The target was CutA, a divalent-cation tolerance protein from Cyanophyceae.

Target sequence: MATYGIVLVTVDTQESAQEIAQALVGDRLAACVNLYPIHSVYTWEGKVEQAAEWQLIIKTDLALFPKIETALGMLHPYDVPEILAIPIHQGSEPYMAWLAHNTQSSG

Starting nanobody, numbered sequentially along the chain: QVQLVESGGGLVQAGGSLRLSCAASGFAVSDYGMGWYRQAPGKQRELVAAIKQSGITYYGDSVKGRFTISRGNAKNTVYLQMNSLSVEDTAVYYCARTDSPRSRGLEEEGYAYWGQGTQVTVSS

In silico complex, binder last:
Amino acid sequence: MATYGIVLVTVDTQESAQEIAQALVGDRLAACVNLYPIHSVYTWEGKVEQAAEWQLIIKTDLALFPKIETALGMLHPYDVPEILAIPIHQGSEPYMAWLAHNTQSSG
Amino acid sequence: QVQLVESGGGLVQAGGSLRLSCAASGFAVSDYGMGWYRQAPGKQRELVAAIKQSGITYYGDSVKGRFTISRGNAKNTVYLQMNSLSVEDTAVYYCARTDSPRSRGLEEEGYAYWGQGTQVTVSS
Repeated sequence: MATYGIVLVTVDTQESAQEIAQALVGDRLAACVNLYPIHSVYTWEGKVEQAAEWQLIIKTDLALFPKIETALGMLHPYDVPEILAIPIHQGSEPYMAWLAHNTQSSG
Repeated sequence: QVQLVESGGGLVQAGGSLRLSCAASGFAVSDYGMGWYRQAPGKQRELVAAIKQSGITYYGDSVKGRFTISRGNAKNTVYLQMNSLSVEDTAVYYCARTDSPRSRGLEEEGYAYWGQGTQVTVSS
């Protein structure tokens, strides 16, 4: 049974976000990737830090997650990138069919 | 305090091999991205190899296929195996550690700590 979901990834620049998104869609590891700027607040070495970043929302078949993680390891500039998968509980039938058609999982 | 100490450099004939070591203290090499850079006389320092915290590795185009970066976590040491050396590999080789998880490990600016370097000289 296919499990479709989103993969959340952040990165520091629009250029890197666009390169990652284009590579994942081009290789059919994602059907669609949304990109938008965010402001991140996090802890590092006991201090609260802030950064401007870009959020990627990667719509895909979660069976592809190992391949996506491998691709991100090669493409993502960070030493330890944020990569989180969330299953889609429910989606509209036409959209889910489109998502399935545009990912590699049935290969 | 964070320290990085390179060793294993020296004189080697073209076609030969060397293995560089970078002994780390003040942190665990398994927790950070690590890299090897080199600088030849009159040239800018360039990336040779990097290993992300995850273990994923990268290599500069001129060394791909010939050099291998690895970590020995038990000895808290990073290695660079250099095979098929040529005169163009002559340089001072530096070990470096990234600043944070969000550091760009393929760019020199992503590295906060540097060793003093070890000389590798390849003779024809």

All structures and outcomes were computational predictions, and none was confirmed by experiment.

## Round 1: Q53K+P101Y+S103Y

The mutations Q53K+P101Y+S103Y replaced binder residues whose backbones hydrogen-bonded to target D79. Q53 also lay against target V80, and P101 against both W44 and V80. The combination was predicted to make the nanobody bind far worse, and it was discarded. The variant could not be placed reliably on the target. The tyrosines may have crowded the backbone pairing, but no mutation could be blamed individually.

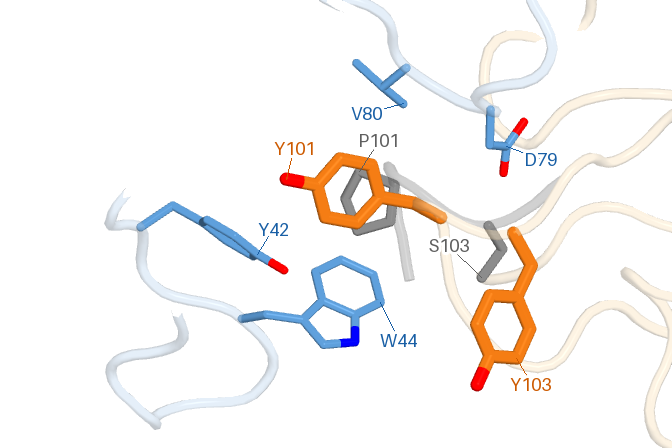
P101Y and S103Y near target Y42, W44, D79 and V80, with old side chains in gray, new ones in orange and target residues in blue. Only one of the repeated predictions is pictured each time, with dashes for its possible hydrogen bonds; the discussion ignores those that don't recur across predictions.

## Round 2: G33K

G33K added a long, charged side chain in CDR1, where the glycine backbone hydrogen-bonded to target D79. In the prediction, this variant looked like a far worse binder than the parent and was dropped. No dependable binding mode emerged. Although lysine can pair with aspartate, this position probably lacked room for it or required a backbone shape favored by glycine.

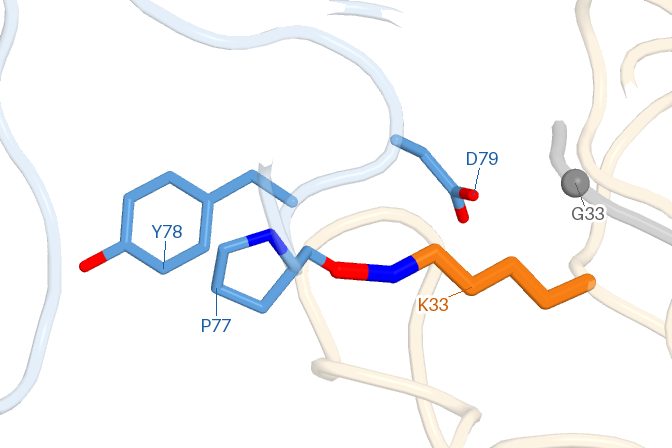
G33K beside target P77, Y78 and D79.

## Round 3: R102Y

R102Y replaced a CDR3 arginine that rested against target Y42 and Y78 and formed a salt bridge with target E53. The computed verdict was far worse binding, so the parent was kept. The new contacts were uncertain, but tyrosine could not have supplied the positive charge that complemented both the glutamate and the aromatic rings.

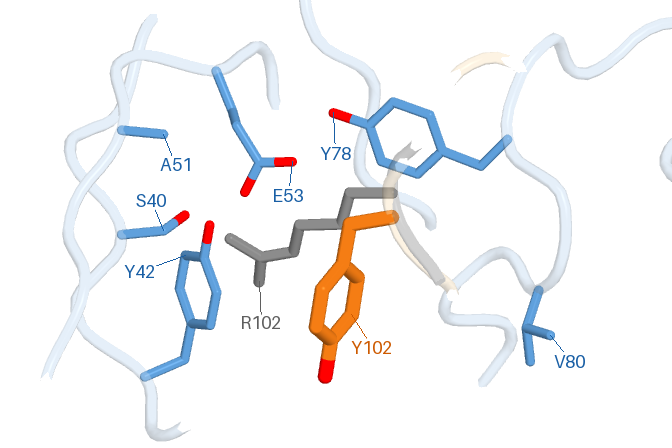
R102Y among target Y42, E53 and Y78.

## Round 4: R102V

R102V put a short, branched side chain where arginine had reached target Y42, E53 and Y78. Introduced into the parent, it was a large setback for predicted binding and was rejected. The model again found no trustworthy arrangement. The failure of both a large and a small neutral residue suggested that arginine's combination of charge and reach mattered.

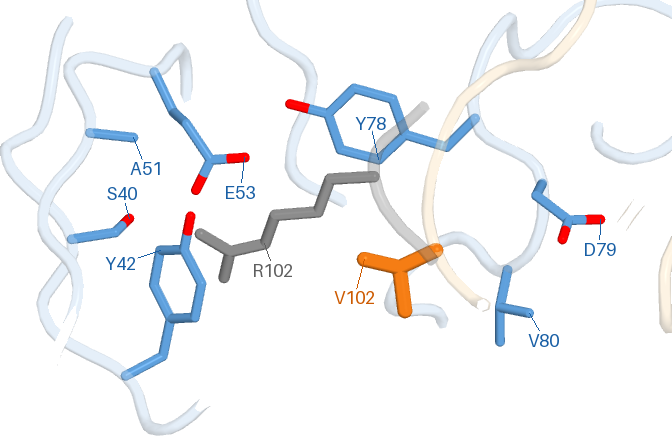
R102V, superimposed on the parent's pose, near target Y42, E53 and Y78.

## Round 5: G33A+Y58L+R104L

G33A+Y58L+R104L altered all three binding loops. Binder G33 had bonded to target D79, and binder Y58 had touched target M74. Binder R104 had formed a salt bridge with target D12, hydrogen-bonded to T13 and S16, and leaned on P77. Benchmarked against the parent, the variant ranked far lower for predicted binding and was set aside. With no reliable complex to inspect, the effects of the mutations could not be separated.

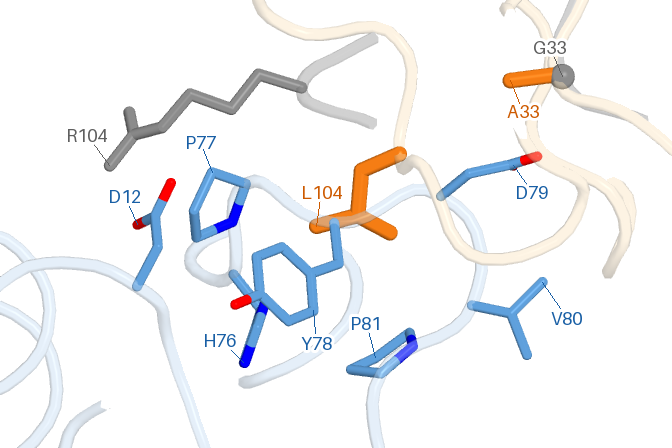
R104L and G33A, superimposed on the parent's pose, near target D12, P77 and D79.

## Round 6: P101I

P101I replaced the CDR3 proline that sat against target W44 and V80 and paired with the backbone of D79 and V80. In this binder, the mutation reduced predicted binding and was not retained. Its contacts could not be assigned with confidence. Isoleucine preserved nonpolar character, so the loss may have reflected its branched shape or a change in the loop's conformation.

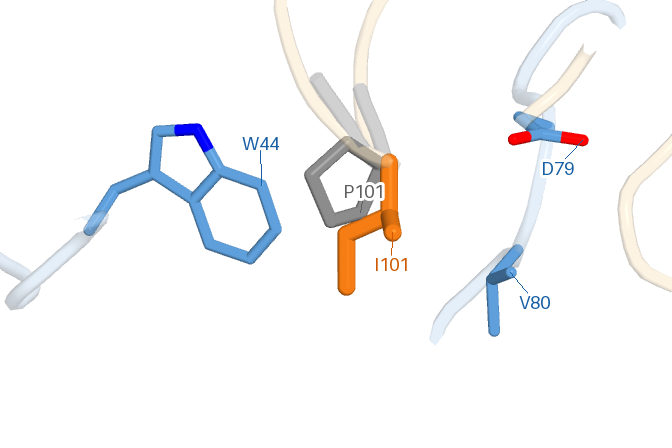
P101I next to target W44, D79 and V80.

## Round 7: P101H

P101H placed an imidazole ring at the same position, where proline met target W44, D79 and V80. The nanobody was predicted to bind about as well as before, and the parent kept its proline. Histidine preserved both the packing against W44 and V80 and the backbone hydrogen bonds. Proline was therefore apparently replaceable, perhaps because a small, flat ring could also fit against the tryptophan.

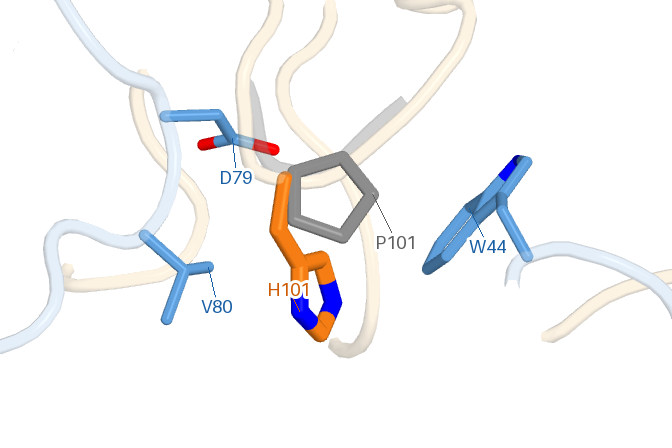
P101H next to target W44, D79 and V80.

## Round 8: R104H

R104H shortened the binder residue that paired with target D12, hydrogen-bonded to T13 and S16, and touched P77. The modelled variant looked like a better binder than the parent and took its place. Histidine gave up the salt bridge and the bonds to T13 and S16, instead hydrogen-bonding to D12 and nestling against target D12, P77 and Y78. The close fit of a compact ring may have outweighed the polar contacts of a flexible arginine.

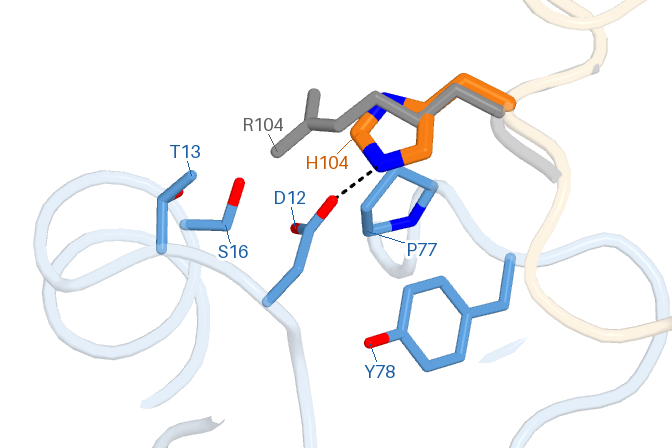
R104H with target D12, T13, S16, P77 and Y78.

## Round 9: P101L

P101L, made in the new parent, exchanged the proline lying against target W44 and V80 for leucine. The prediction was far worse binding, and proline stayed. No convincing placement was obtained. Taken with the isoleucine and histidine variants, this suggested that a compact ring suited the position better than a branched aliphatic chain, and that hydrophobicity alone was insufficient.

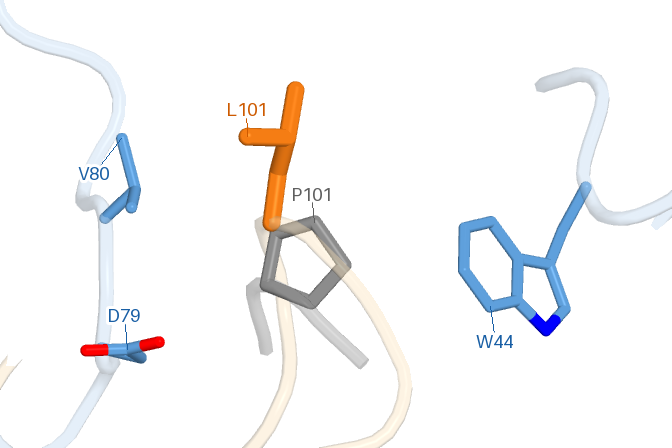
P101L next to target W44, D79 and V80.

## Round 10: Y58F

Y58F removed the hydroxyl from a CDR2 tyrosine that, in the current parent, hydrogen-bonded to the backbone of target G73. Introduced into this binder, the mutation improved predicted binding and was carried forward. Phenylalanine lost that bond and rested on target M74. A wholly nonpolar ring probably suited the methionine on this helix better, with no hydroxyl to strip of water.

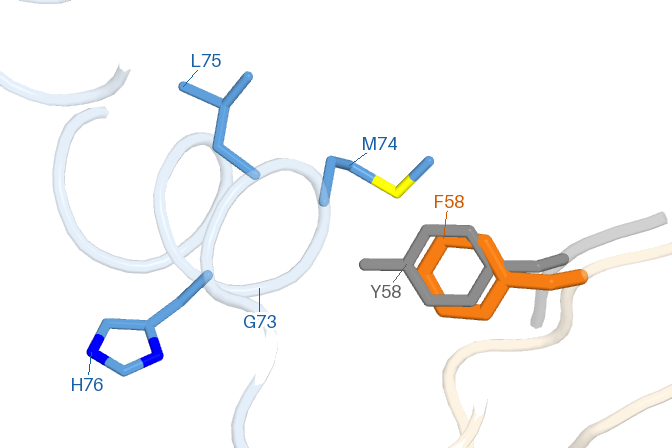
Y58F beside target G73 and M74.

## Round 11: K52L+S100Y+S103H

K52L+S100Y+S103H replaced a binder lysine that hydrogen-bonded to the backbone of target G73, H76 and Y78, together with two serines. Binder S100 had touched target W44, and binder S103 had paired with the backbone of target D79. Compared with the parent, the variant ranked far lower for predicted binding and was abandoned. Its position on the target was unresolved. Leucine could not reproduce the lysine's side-chain bonds, although the bulk added in CDR3 was also a plausible cause.

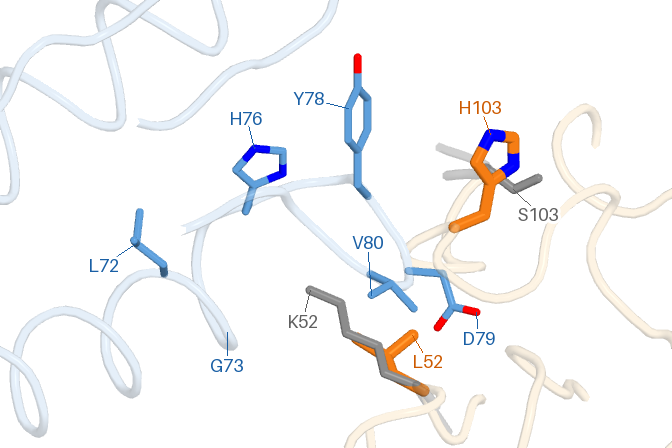
S103H and K52L, superimposed on the parent's pose, near target G73, H76, Y78 and D79.

## Round 12: I56H+S100M+R102L

I56H+S100M+R102L changed the binder residues that contacted, respectively, target G73, target W44 and the target's Y42, E53 and Y78 cluster. In this binder, the combination sharply reduced predicted binding and was discarded. The model gave no credible interface. Loss of the salt bridge to E53 was a likely contributor, given the earlier single mutations of R102, but the other changes were not isolated.

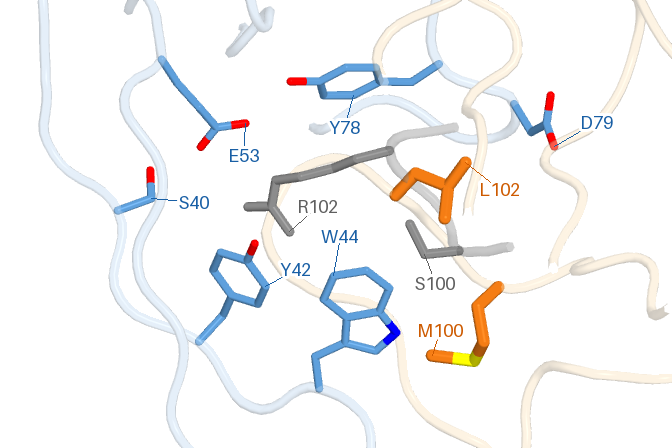
R102L and S100M near target Y42, W44, E53 and Y78.

## Round 13: Y32N+G33Y+S100R

Y32N+G33Y+S100R altered binder Y32 and S100, both adjoining target W44, and the glycine bonded to target D79. Together the mutations were predicted to make the nanobody bind far worse, leaving the parent unchanged. No contacts could be read reliably. As with lysine, a large side chain at binder position 33 may have obstructed the approach to D79, though disruption around W44 could also have contributed.

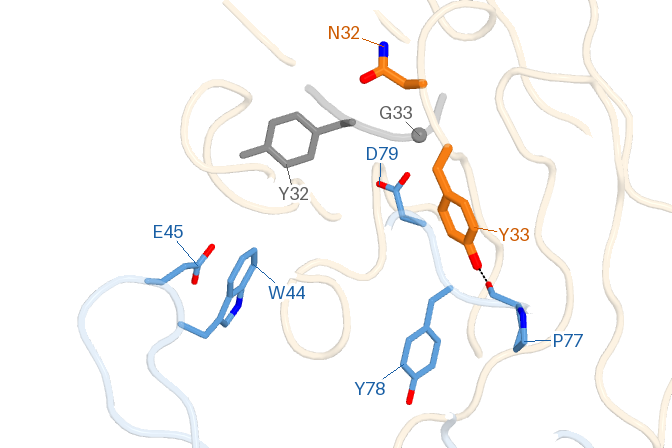
G33Y and Y32N near target W44, Y78 and D79.

## Round 14: D99A+S100T+H104R

D99A+S100T+H104R changed binder D99, which only grazed target W44, and binder S100, which lay against it. It also restored arginine where histidine contacted target D12, P77 and Y78. The computed variant looked like a worse binder than the parent and was not kept.

The contacts with W44 were essentially unchanged. Arginine recovered its salt bridge to D12 and its bonds to target T13 and S16, while binder G105 regained a backbone bond with P77. Extra polar contacts thus did not ensure a better outcome. The reversion was the likeliest cause, given round 8, although it was not isolated here.

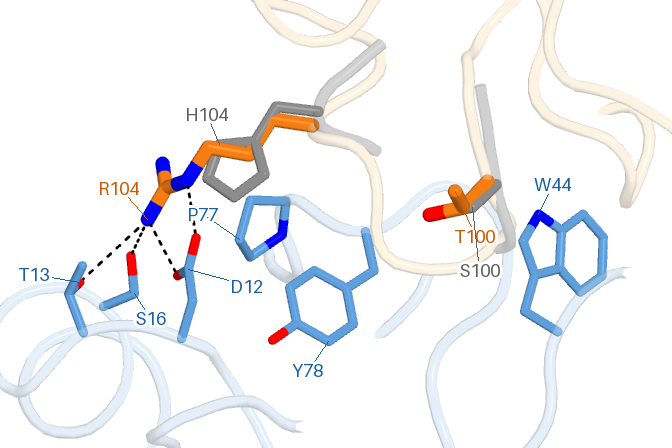
H104R and S100T with target D12, T13, S16, W44 and P77.

## Round 15: I56V+T98V+G105P

I56V+T98V+G105P trimmed the binder isoleucine touching target G73, replaced a threonine hydrogen-bonded to target D79, and substituted a glycine that only brushed target P77. The computed verdict was better binding, and the variant became the parent. Binder V56 still touched G73, while binder V98 and P105 both packed against D79. Proline may have stiffened CDR3, and the new packing may have offset the lost hydrogen bond, but the gain could be credited only to the set.

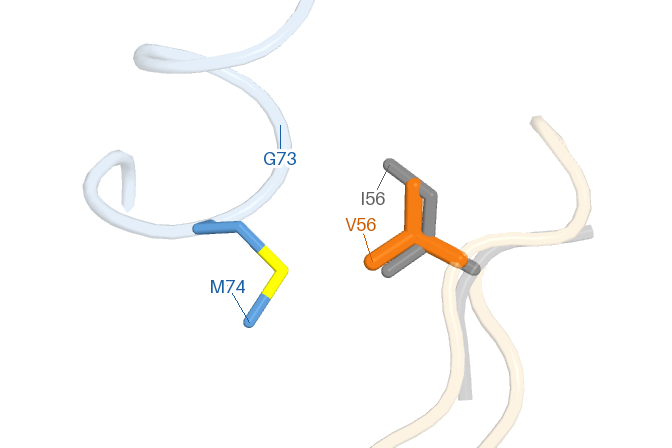
I56V beside target G73 and M74.

## Round 16: D99R

D99R reversed the charge of a CDR3 residue in marginal contact with target W44. Introduced into the parent, it was roughly neutral for predicted binding and was not adopted. Arginine formed a backbone hydrogen bond to W44. That bond brought no evident benefit, and the tolerance of either charge suggested that this side chain contributed little to the interface.

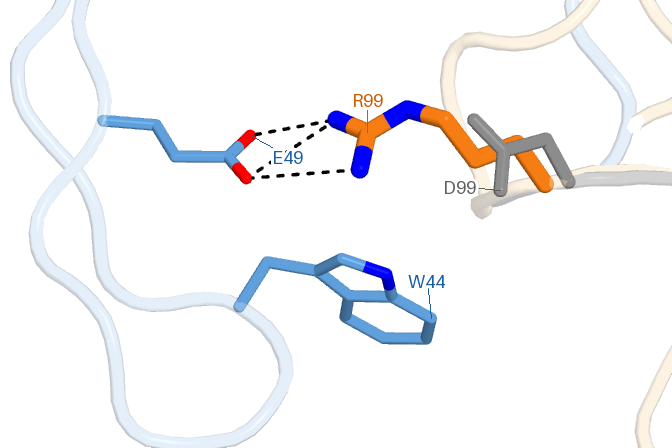
D99R near target W44 and E49.

## Round 17: Q53I

Q53I replaced the CDR2 glutamine that touched target V80 and bonded through its backbone to target D79. Benchmarked against the parent, the variant ranked lower for predicted binding, so glutamine remained. Isoleucine kept these contacts and also pressed against D79, while binder V98 lost its contact with that aspartate. The branched side chain may have disturbed the packing around D79 or given its charge a less favorable neighbor.

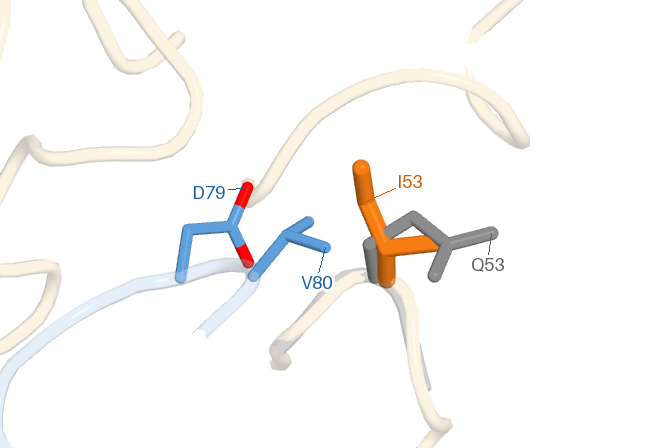
Q53I beside target D79 and V80.

## Round 18: Y32S+S100D+R102N

Y32S+S100D+R102N changed two binder residues adjoining target W44 and the arginine that engaged target Y42, E53 and Y78. In this binder, the combination reduced predicted binding and was rejected. Binder D100 still touched W44, but binder S32 lost that contact and only skimmed target D79. Binder N102 retained Y78 alone. The lost aromatic packing and salt bridge offered a plausible explanation, though their shares were unknown.

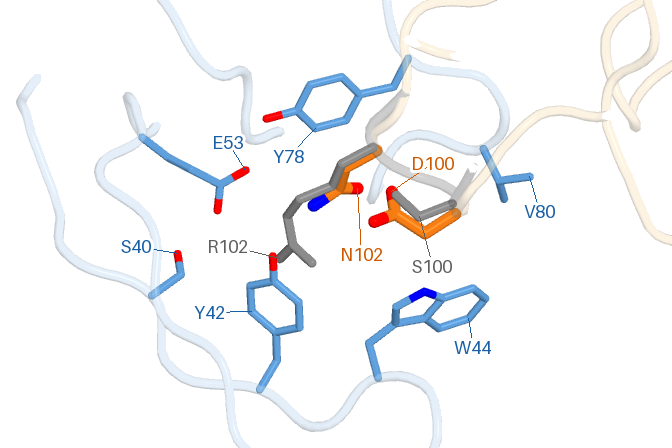
R102N and S100D near target Y42, W44, E53 and Y78.

## The final design and the target's preferences

The best design was the round 15 variant, which carried I56V+Y58F+T98V+R104H+G105P relative to the start. It was predicted to bind far better than the starting nanobody, and its interface was modelled with confidence.

Final sequence: QVQLVESGGGLVQAGGSLRLSCAASGFAVSDYGMGWYRQAPGKQRELVAAIKQSGVTFYGDSVKGRFTISRGNAKNTVYLQMNSLSVEDTAVYYCARVDSPRSHPLEEEGYAYWGQGTQVTVSS

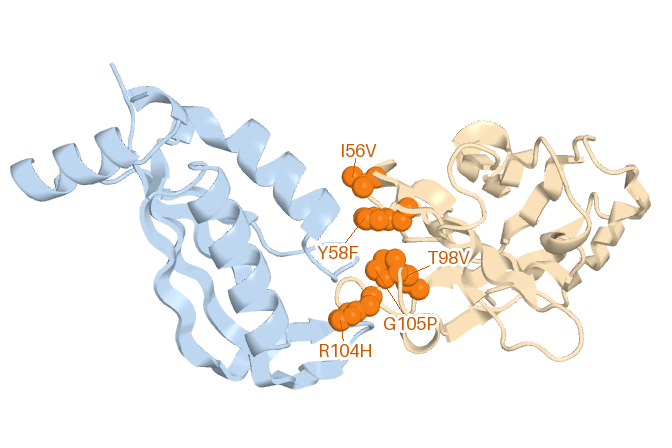
The final complex, with the target in pale blue, the binder in pale orange and side chains that differ from the start as orange spheres.

The predictions favored a binder fitted closely to the target loop from H76 to V80. Target D79 was central, forming hydrogen bonds with the backbones of binder G33, Q53, P101 and S103, while binder K52 bonded to the target backbone at G73, H76 and Y78. Alongside this loop, binder Y32, S100 and P101 covered target W44, and binder R102 joined a salt bridge with target E53 to packing on target Y42 and Y78.

On the binder, the preferred residues were glycine at 33, glutamine over isoleucine at 53, a compact ring such as proline or histidine at 101, and a long, positive arginine at 102. Phenylalanine was favored over tyrosine at 58, facing target M74, and histidine over arginine at 104, facing target D12, P77 and Y78. Valines at binder positions 56 and 98 with proline at 105 were favored as a group, whereas position 99 accepted either charge. Binder Y32, K52, S100 and S103 were changed only in unsuccessful combinations, so the case for keeping each was less direct.

The predictions argued against bulk at binder position 33, branched aliphatic side chains at 101 and neutral replacements at 102. Toward the edges of the site, at 58 and 104, they favored closely packed rings even at the cost of a hydrogen bond or salt bridge.